Editing a minibinder against a YokE-like PH domain protein

The target was a YokE-like PH domain-containing protein from Bacillales.

Target sequence: MFIKYDEYELLELFLSEPISIVDDIEAGEFIYSYRDNKNFRVILTMDVYKQACSLSVTYNDFTVFSGDFKEVTSIKKVENDMIISINDDERIKVKFLKQVGVELL

Starting binder: MTLTFELQIKGATEEEAAENLSEKIQAVLRVFGISEDEGGESYTLSDEEVFEDDDGSFIARAELTIRR

In silico complex, binder last:
Amino acid sequence: MFIKYDEYELLELFLSEPISIVDDIEAGEFIYSYRDNKNFRVILTMDVYKQACSLSVTYNDFTVFSGDFKEVTSIKKVENDMIISINDDERIKVKFLKQVGVELL
Amino acid sequence: MTLTFELQIKGATEEEAAENLSEKIQAVLRVFGISEDEGGESYTLSDEEVFEDDDGSFIARAELTIRR
């Protein structure tokens, strides 16, 4: 069981390469980070084979959203948004364009 | 929020592996906006070790806990 994701989609959203936690891309443990010009910061940590991720969004270092998610089935890009699915249901949308934000679906 | 990472990286020597791990720790702290001088209220390091791998290279590992 694993998180279905596309590294190129995440690169297009986060605009930077992830940090590999154990220095092995096949281990599936990553930290993605993005900061826009308004000082919103989006941090996604993922463990592909444990189907787990965490999402942190801050604005000027103040927490806007923080959550840990289990049973994550996919993380995908839809236009300029990231959609996190839990048990095959879309549950979280992270917006990257115009103003960073998090929507619970 | 508290996150724990089991960080691991190789180097050709013990010193290189330890330096590579230090750089990886700093990179992770930078992602979370934690300056290196914030200390134990923002992050902790535990279970630090460096050991030789089967191929003669060295592995440095540590547990990094971030409190944000």

All structures and binding effects here were computed rather than measured, so any of them could be mistaken.

1. The first mutant, V31A, trimmed a valine in the binder's first helix that rested against target Ser33 and Ile43. The call for predicted binding was flat, and the starting design remained the incumbent. Ala31 gave up that packing but made a backbone hydrogen bond to target Ser33, while binder Met1 and Phe32 reached target Ser66 and Ile31, respectively. The gains may have offset the loss.

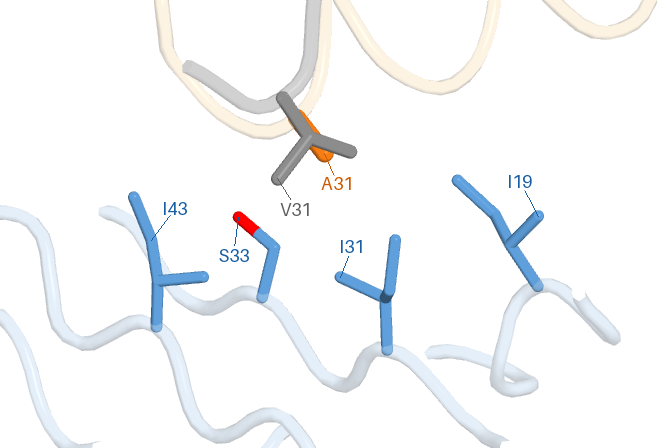
V31A, with the old side chain in gray, the new one in orange, and target Ile19, Ile31, Ser33 and Ile43 in blue. Dashes in these pictures mark polar contacts in a single prediction; some don't hold up in repeat predictions, and the text doesn't count them.

2. K10Y replaced a lysine on the binder's first strand that grazed target Asp23. This mutant was predicted to bind far less avidly than the incumbent. The binder docked differently, and Tyr10 found no lasting partner. Losing a positive charge near the aspartate may have mattered, though so faint a contact explains little.

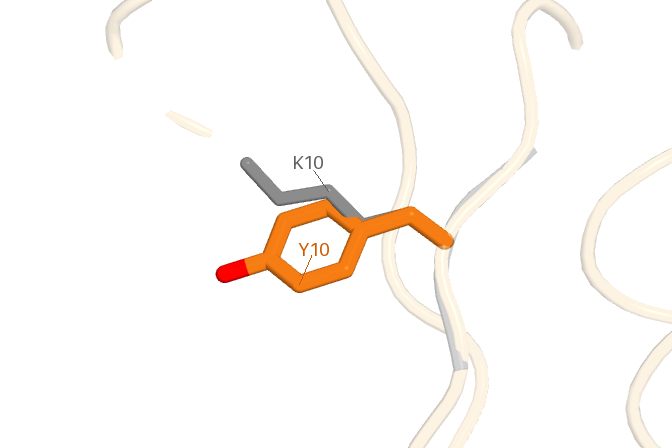
K10Y, with the old binder superimposed on the mutant's pose and no target residue near enough to draw.

3. K24L and G33W changed a helix lysine that hydrogen-bonded to the backbone of target Ser20 and a loop glycine that brushed target Arg41. The model indicated severely impaired binding. No reliable bound arrangement emerged. Leucine's side chain cannot form that hydrogen bond, and tryptophan could crowd the loop, so either might have been responsible.

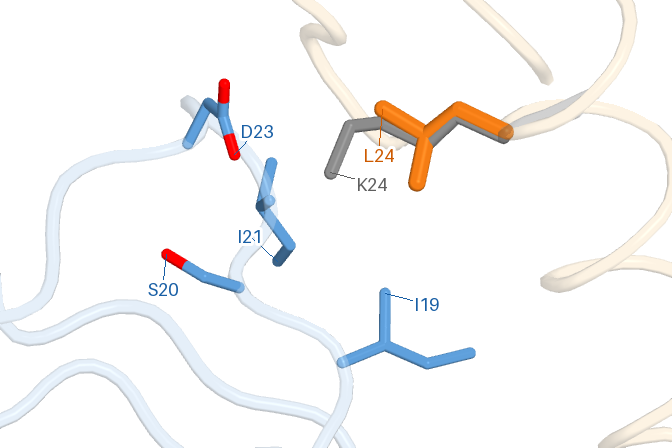
K24L overlaid on the incumbent's pose, near target Ile19, Ser20, Ile21 and Asp23.

4. E6N swapped a first-strand glutamate, in slight contact with target Ile21 and Val22, for asparagine. With this edit, affinity was expected to increase, and the mutant became the incumbent. Asn6 touched the same residues just as lightly, so its contacts did not explain the gain. Removing a negative charge near an acidic stretch of the target may have helped.

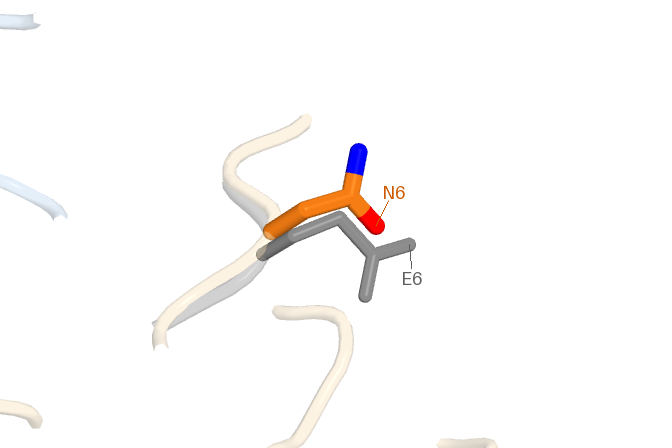
E6N, with no target residue close enough to appear.

5. V28L lengthened a helix valine packed against target Ile19 and Ile31, while G33Q replaced the loop glycine beside target Arg41. The pair sharply reduced predicted affinity. The binder could not be placed with confidence. Leucine may have overfilled a snug site, or the loop may have needed glycine.

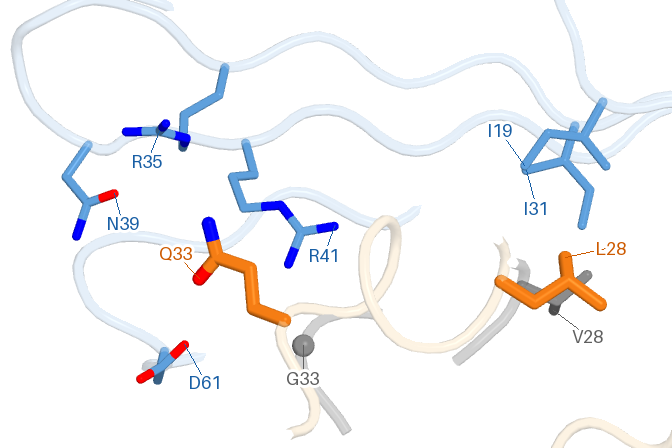
V28L and G33Q, with target Ile19, Ile31, Arg35, Asn39, Arg41 and Asp61.

6. F32Q put glutamine in place of a helix phenylalanine that lay against target Ile43. With F32Q, the modelled association deteriorated badly. No convincing complex formed, suggesting that a flexible, polar amide could not cover the greasy isoleucine as an aromatic ring had.

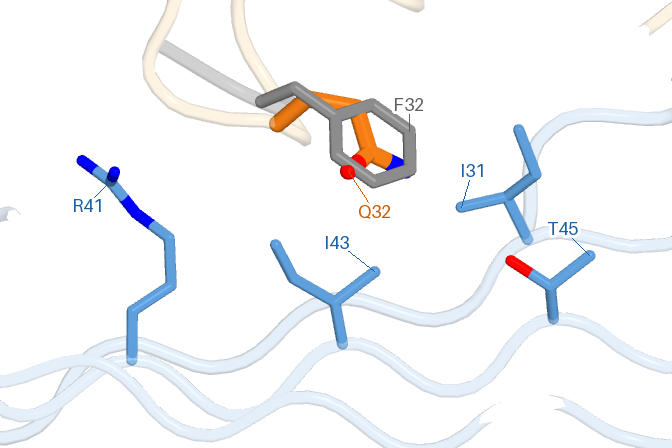
F32Q among target Ile31, Arg41, Ile43 and Thr45.

7. K24N shortened the helix lysine bonded to target Ser20, and V31F enlarged the valine on target Ser33 and Ile43. The computed verdict was that binding went far down. The binder had no dependable pose. Asparagine may have fallen short of the target backbone, or phenylalanine may have been too bulky; the two effects could not be separated.

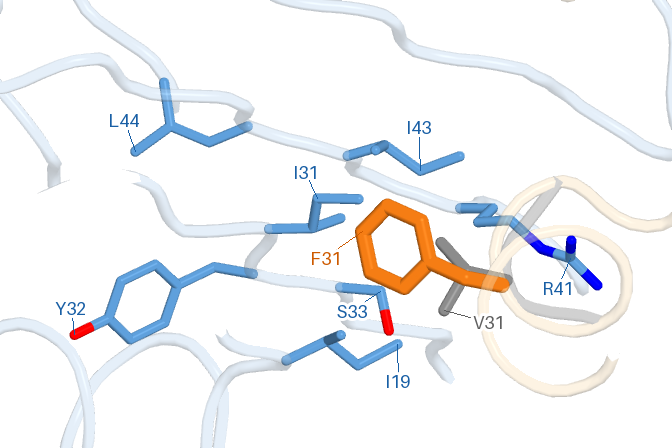
V31F overlaid on the incumbent's pose, with target residues including Ile31, Ser33, Arg41 and Ile43.

8. V31R changed only that helix valine, the partner of target Ser33 and Ile43. The mutant was expected to bind much less avidly than the incumbent. Arg31 hydrogen-bonded to the backbones of target Glu17 and Ile31 and leaned on Ile19 and Ser33, while binder Phe32 gained target Ile31. However, Arg31 left target Ile43, and binder Gln8 and Lys10 lost backbone hydrogen bonds to target Asp23. Accommodating the long, charged side chain probably cost more than its new bonds repaid.

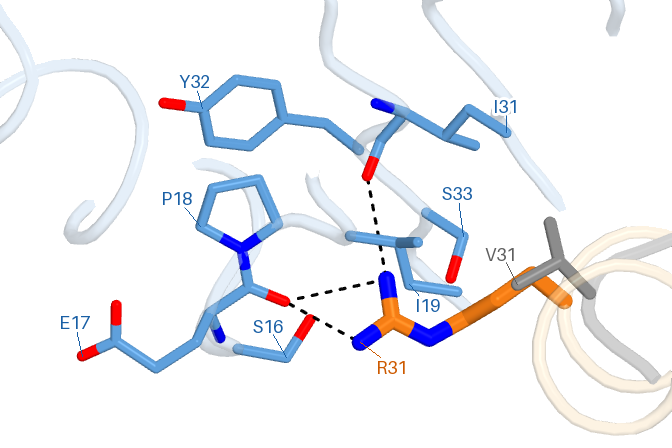
V31R, with target residues including Glu17, Ile19, Ile31 and Ser33.

9. F5L removed a first-strand ring nestled against target Ile21, Ile31 and Thr45, and R30Y replaced a helix arginine with no consistent target contact. Model output pointed to greatly impaired binding. No trustworthy docking was found. Loss of the ring's packing seemed the likelier cause, although R30Y could not be excluded.

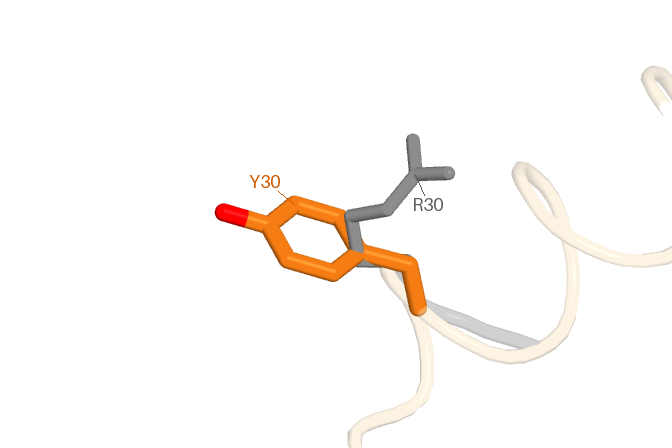
R30Y overlaid on the incumbent's pose, with no target residue within drawing range.

10. F5H offered target Ile21, Ile31 and Thr45 a histidine instead of the same phenylalanine. In this case, affinity was predicted to decrease steeply. The binder's position on the target became uncertain. Histidine is aromatic, but its smaller, more polar ring probably suited the two isoleucines poorly.

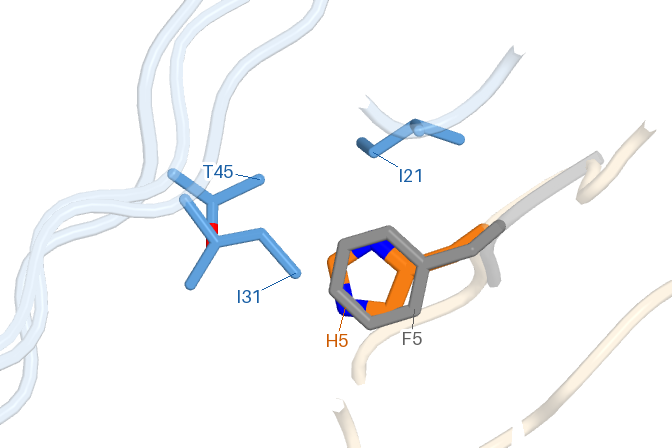
F5H beside target Ile21, Ile31 and Thr45.

11. G33I gave a branched side chain to the loop glycine that skimmed target Arg41. The substitution greatly reduced computed affinity. As with both earlier mutants lacking this glycine, no credible pose remained. Glycine permits backbone angles that other residues resist, and the turn out of the binder's helix may have depended on them.

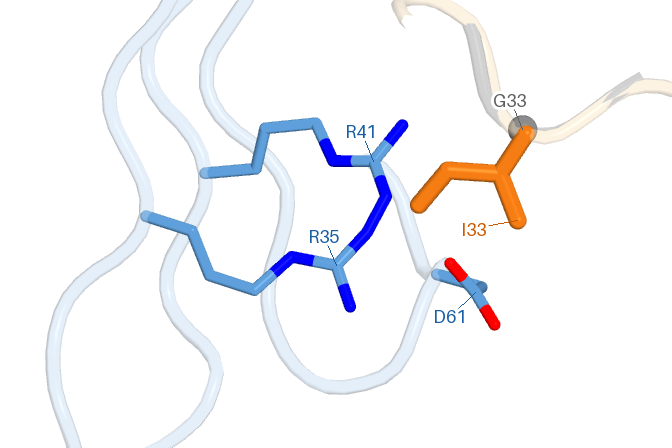
G33I overlaid on the incumbent's pose, near target Arg35, Arg41 and Asp61.

12. F5Y added a hydroxyl to the ring on target Ile21, Ile31 and Thr45. Alongside it, Q8R replaced a first-strand glutamine that paired backbone to backbone with target Ile21 and Asp23 and rested on Val22. With these edits, the modelled association improved, and both joined E6N in the incumbent. Tyr5 kept the packing and added a hydrogen bond to target Thr45, while Arg8 preserved glutamine's contacts. Binder Met1 gained target Ser56, and binder Arg68 gained packing against target Asp61 and a backbone hydrogen bond to Thr63. The hydroxyl plausibly helped, as might positive charge near the target's acidic loop, but neither edit was tested alone.

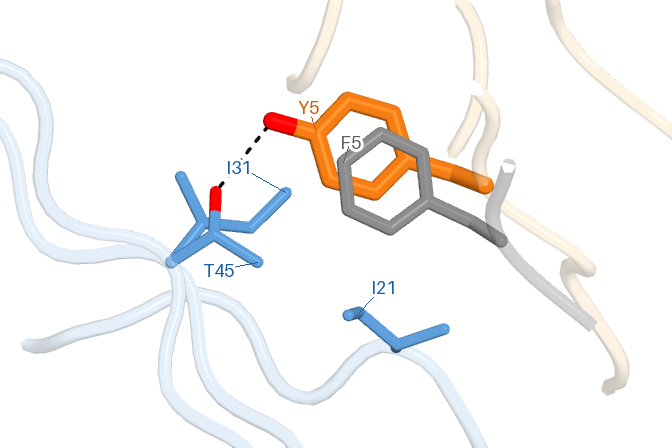
F5Y beside target Ile21, Ile31 and Thr45.

13. K24E reversed the charge of the helix lysine bonded to target Ser20, and V28K replaced the valine on target Ile19 and Ile31. The call was a large drop in predicted binding. No well-defined complex resulted. Glutamate cannot donate lysine's hydrogen bond, and burying a charge against isoleucines is costly, so both edits may have hurt.

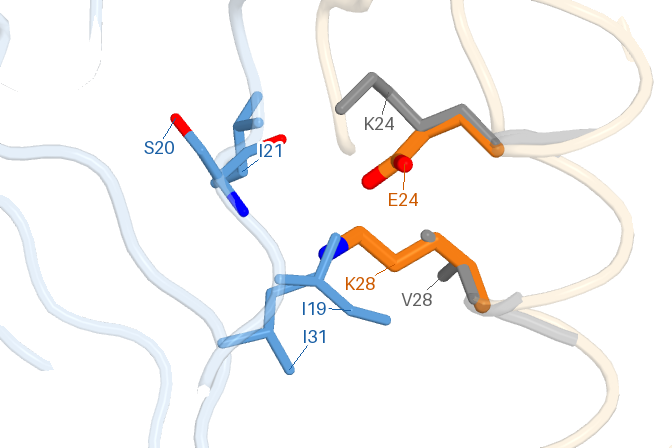
K24E and V28K overlaid on the incumbent's pose, with target Ile19, Ser20, Ile21 and Ile31.

14. A27E extended a helix alanine that only just reached target Ile19. This mutant was predicted to bind far less tightly than the incumbent. Glu27 settled against Ile19 as binder Val28 lost it. Binder Phe32 gained a backbone hydrogen bond to target Arg41, but binder Arg68 let go of target Asp61 and Thr63. A carboxylate had apparently displaced a better hydrophobic partner.

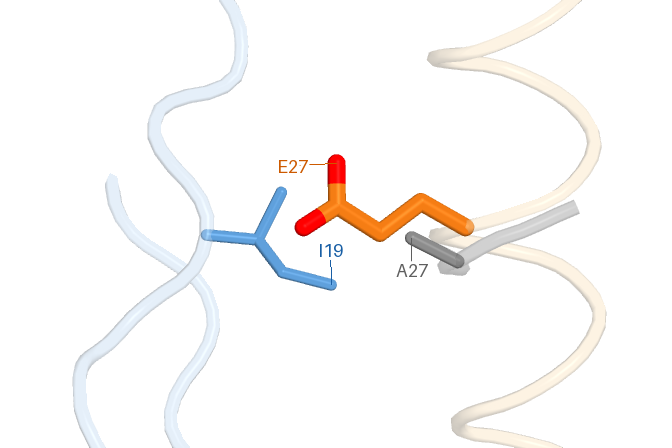
A27E next to target Ile19.

15. F32W enlarged the helix ring lying on target Ile43. The model reported improved binding, and the edit was carried into the incumbent. Trp32 kept Ile43 and also reached target Ser56, which binder Met1 relinquished. The broader indole probably covered more of the target's sheet while preserving the hydrophobic character that glutamine had lacked.

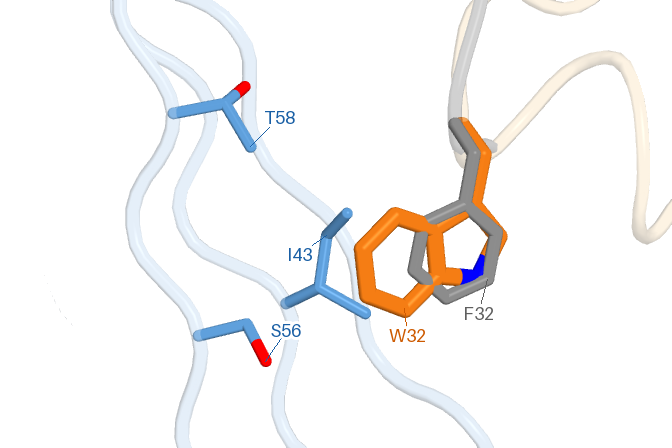
F32W with target Ile43, Ser56 and Thr58.

16. A27D changed the helix alanine, by now packed against target Ile19, and R68N shortened the binder's last residue, a fourth-strand arginine engaging target Asp61 and Thr63. Given both edits, affinity was expected to decrease. Asp27 merely grazed Ile19, Asn68 only brushed target Ser56 and Thr63, and binder Met1 lost target Thr63. An acid beside isoleucine and the loss of a positive charge beside aspartate were both plausible costs.

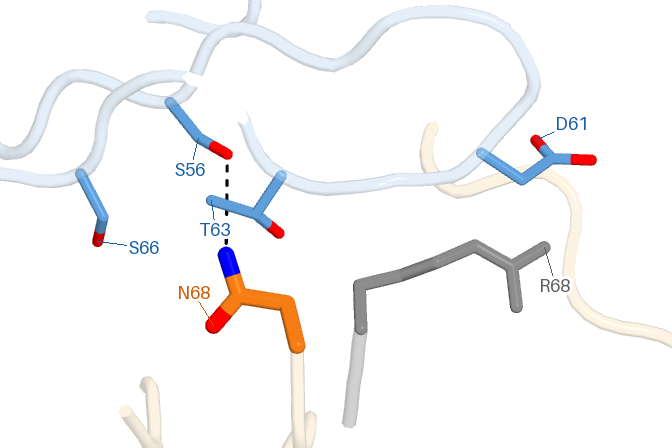
R68N with target Ser56, Asp61, Thr63 and Ser66.

17. L3F put a ring in place of a first-strand leucine resting on target Ser54. The substitution reduced predicted affinity. Phe3 lay against target Ser56 and Ser66 instead, and binder Val31 gained target Ile31. These contacts did not clearly explain the decline, though small polar serines may offer a phenyl ring little reward.

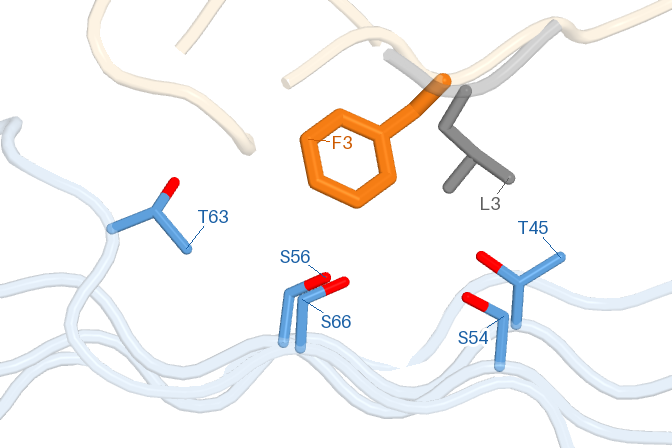
L3F with target Thr45, Ser54, Ser56, Thr63 and Ser66.

The best design was mutant 15, which carried F5Y, E6N, Q8R and F32W and was predicted to bind far better than the starting binder.

Final binder: MTLTYNLRIKGATEEEAAENLSEKIQAVLRVWGISEDEGGESYTLSDEEVFEDDDGSFIARAELTIRR

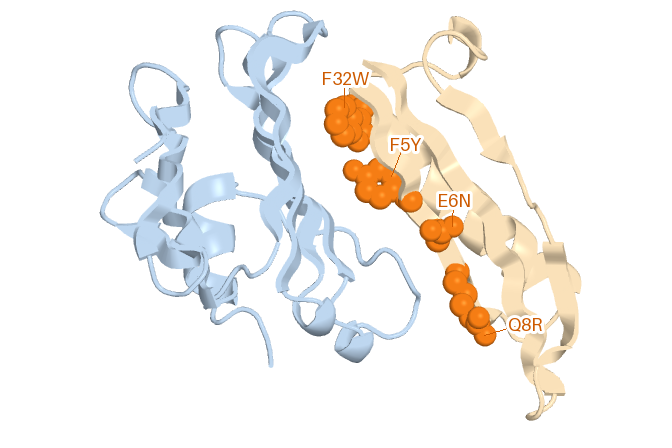
The final complex, with the target in pale blue, the binder in pale orange, and the side chains changed by F5Y, E6N, Q8R and F32W as orange spheres.

The predictions favored a binder whose first strand and helix together covered the target's isoleucines. On the strand, that meant a six-membered aromatic ring at position 5 against target Ile21 and Ile31, with tyrosine also bonding to Thr45. Binder Leu7 and Ile9 flanked the backbone pairing of position 8 with target Ile21 and Asp23. Leucine was preferred to phenylalanine at position 3, and asparagine to glutamate at 6.

On the helix, the favored pattern was compact nonpolar side chains at 27, 28 and 31, facing target Ile19, Ile31 and Ile43, and a large aromatic at 32, where tryptophan did best. Binder Lys24 and Arg68 supplied hydrogen bonds to target Ser20 and Thr63, respectively, although neither was edited alone. The predictions argued against replacing binder Gly33, and against histidine at 5, tyrosine at 10, glutamine at 32, or charged side chains on the helix's hydrophobic face, even when they brought new hydrogen bonds.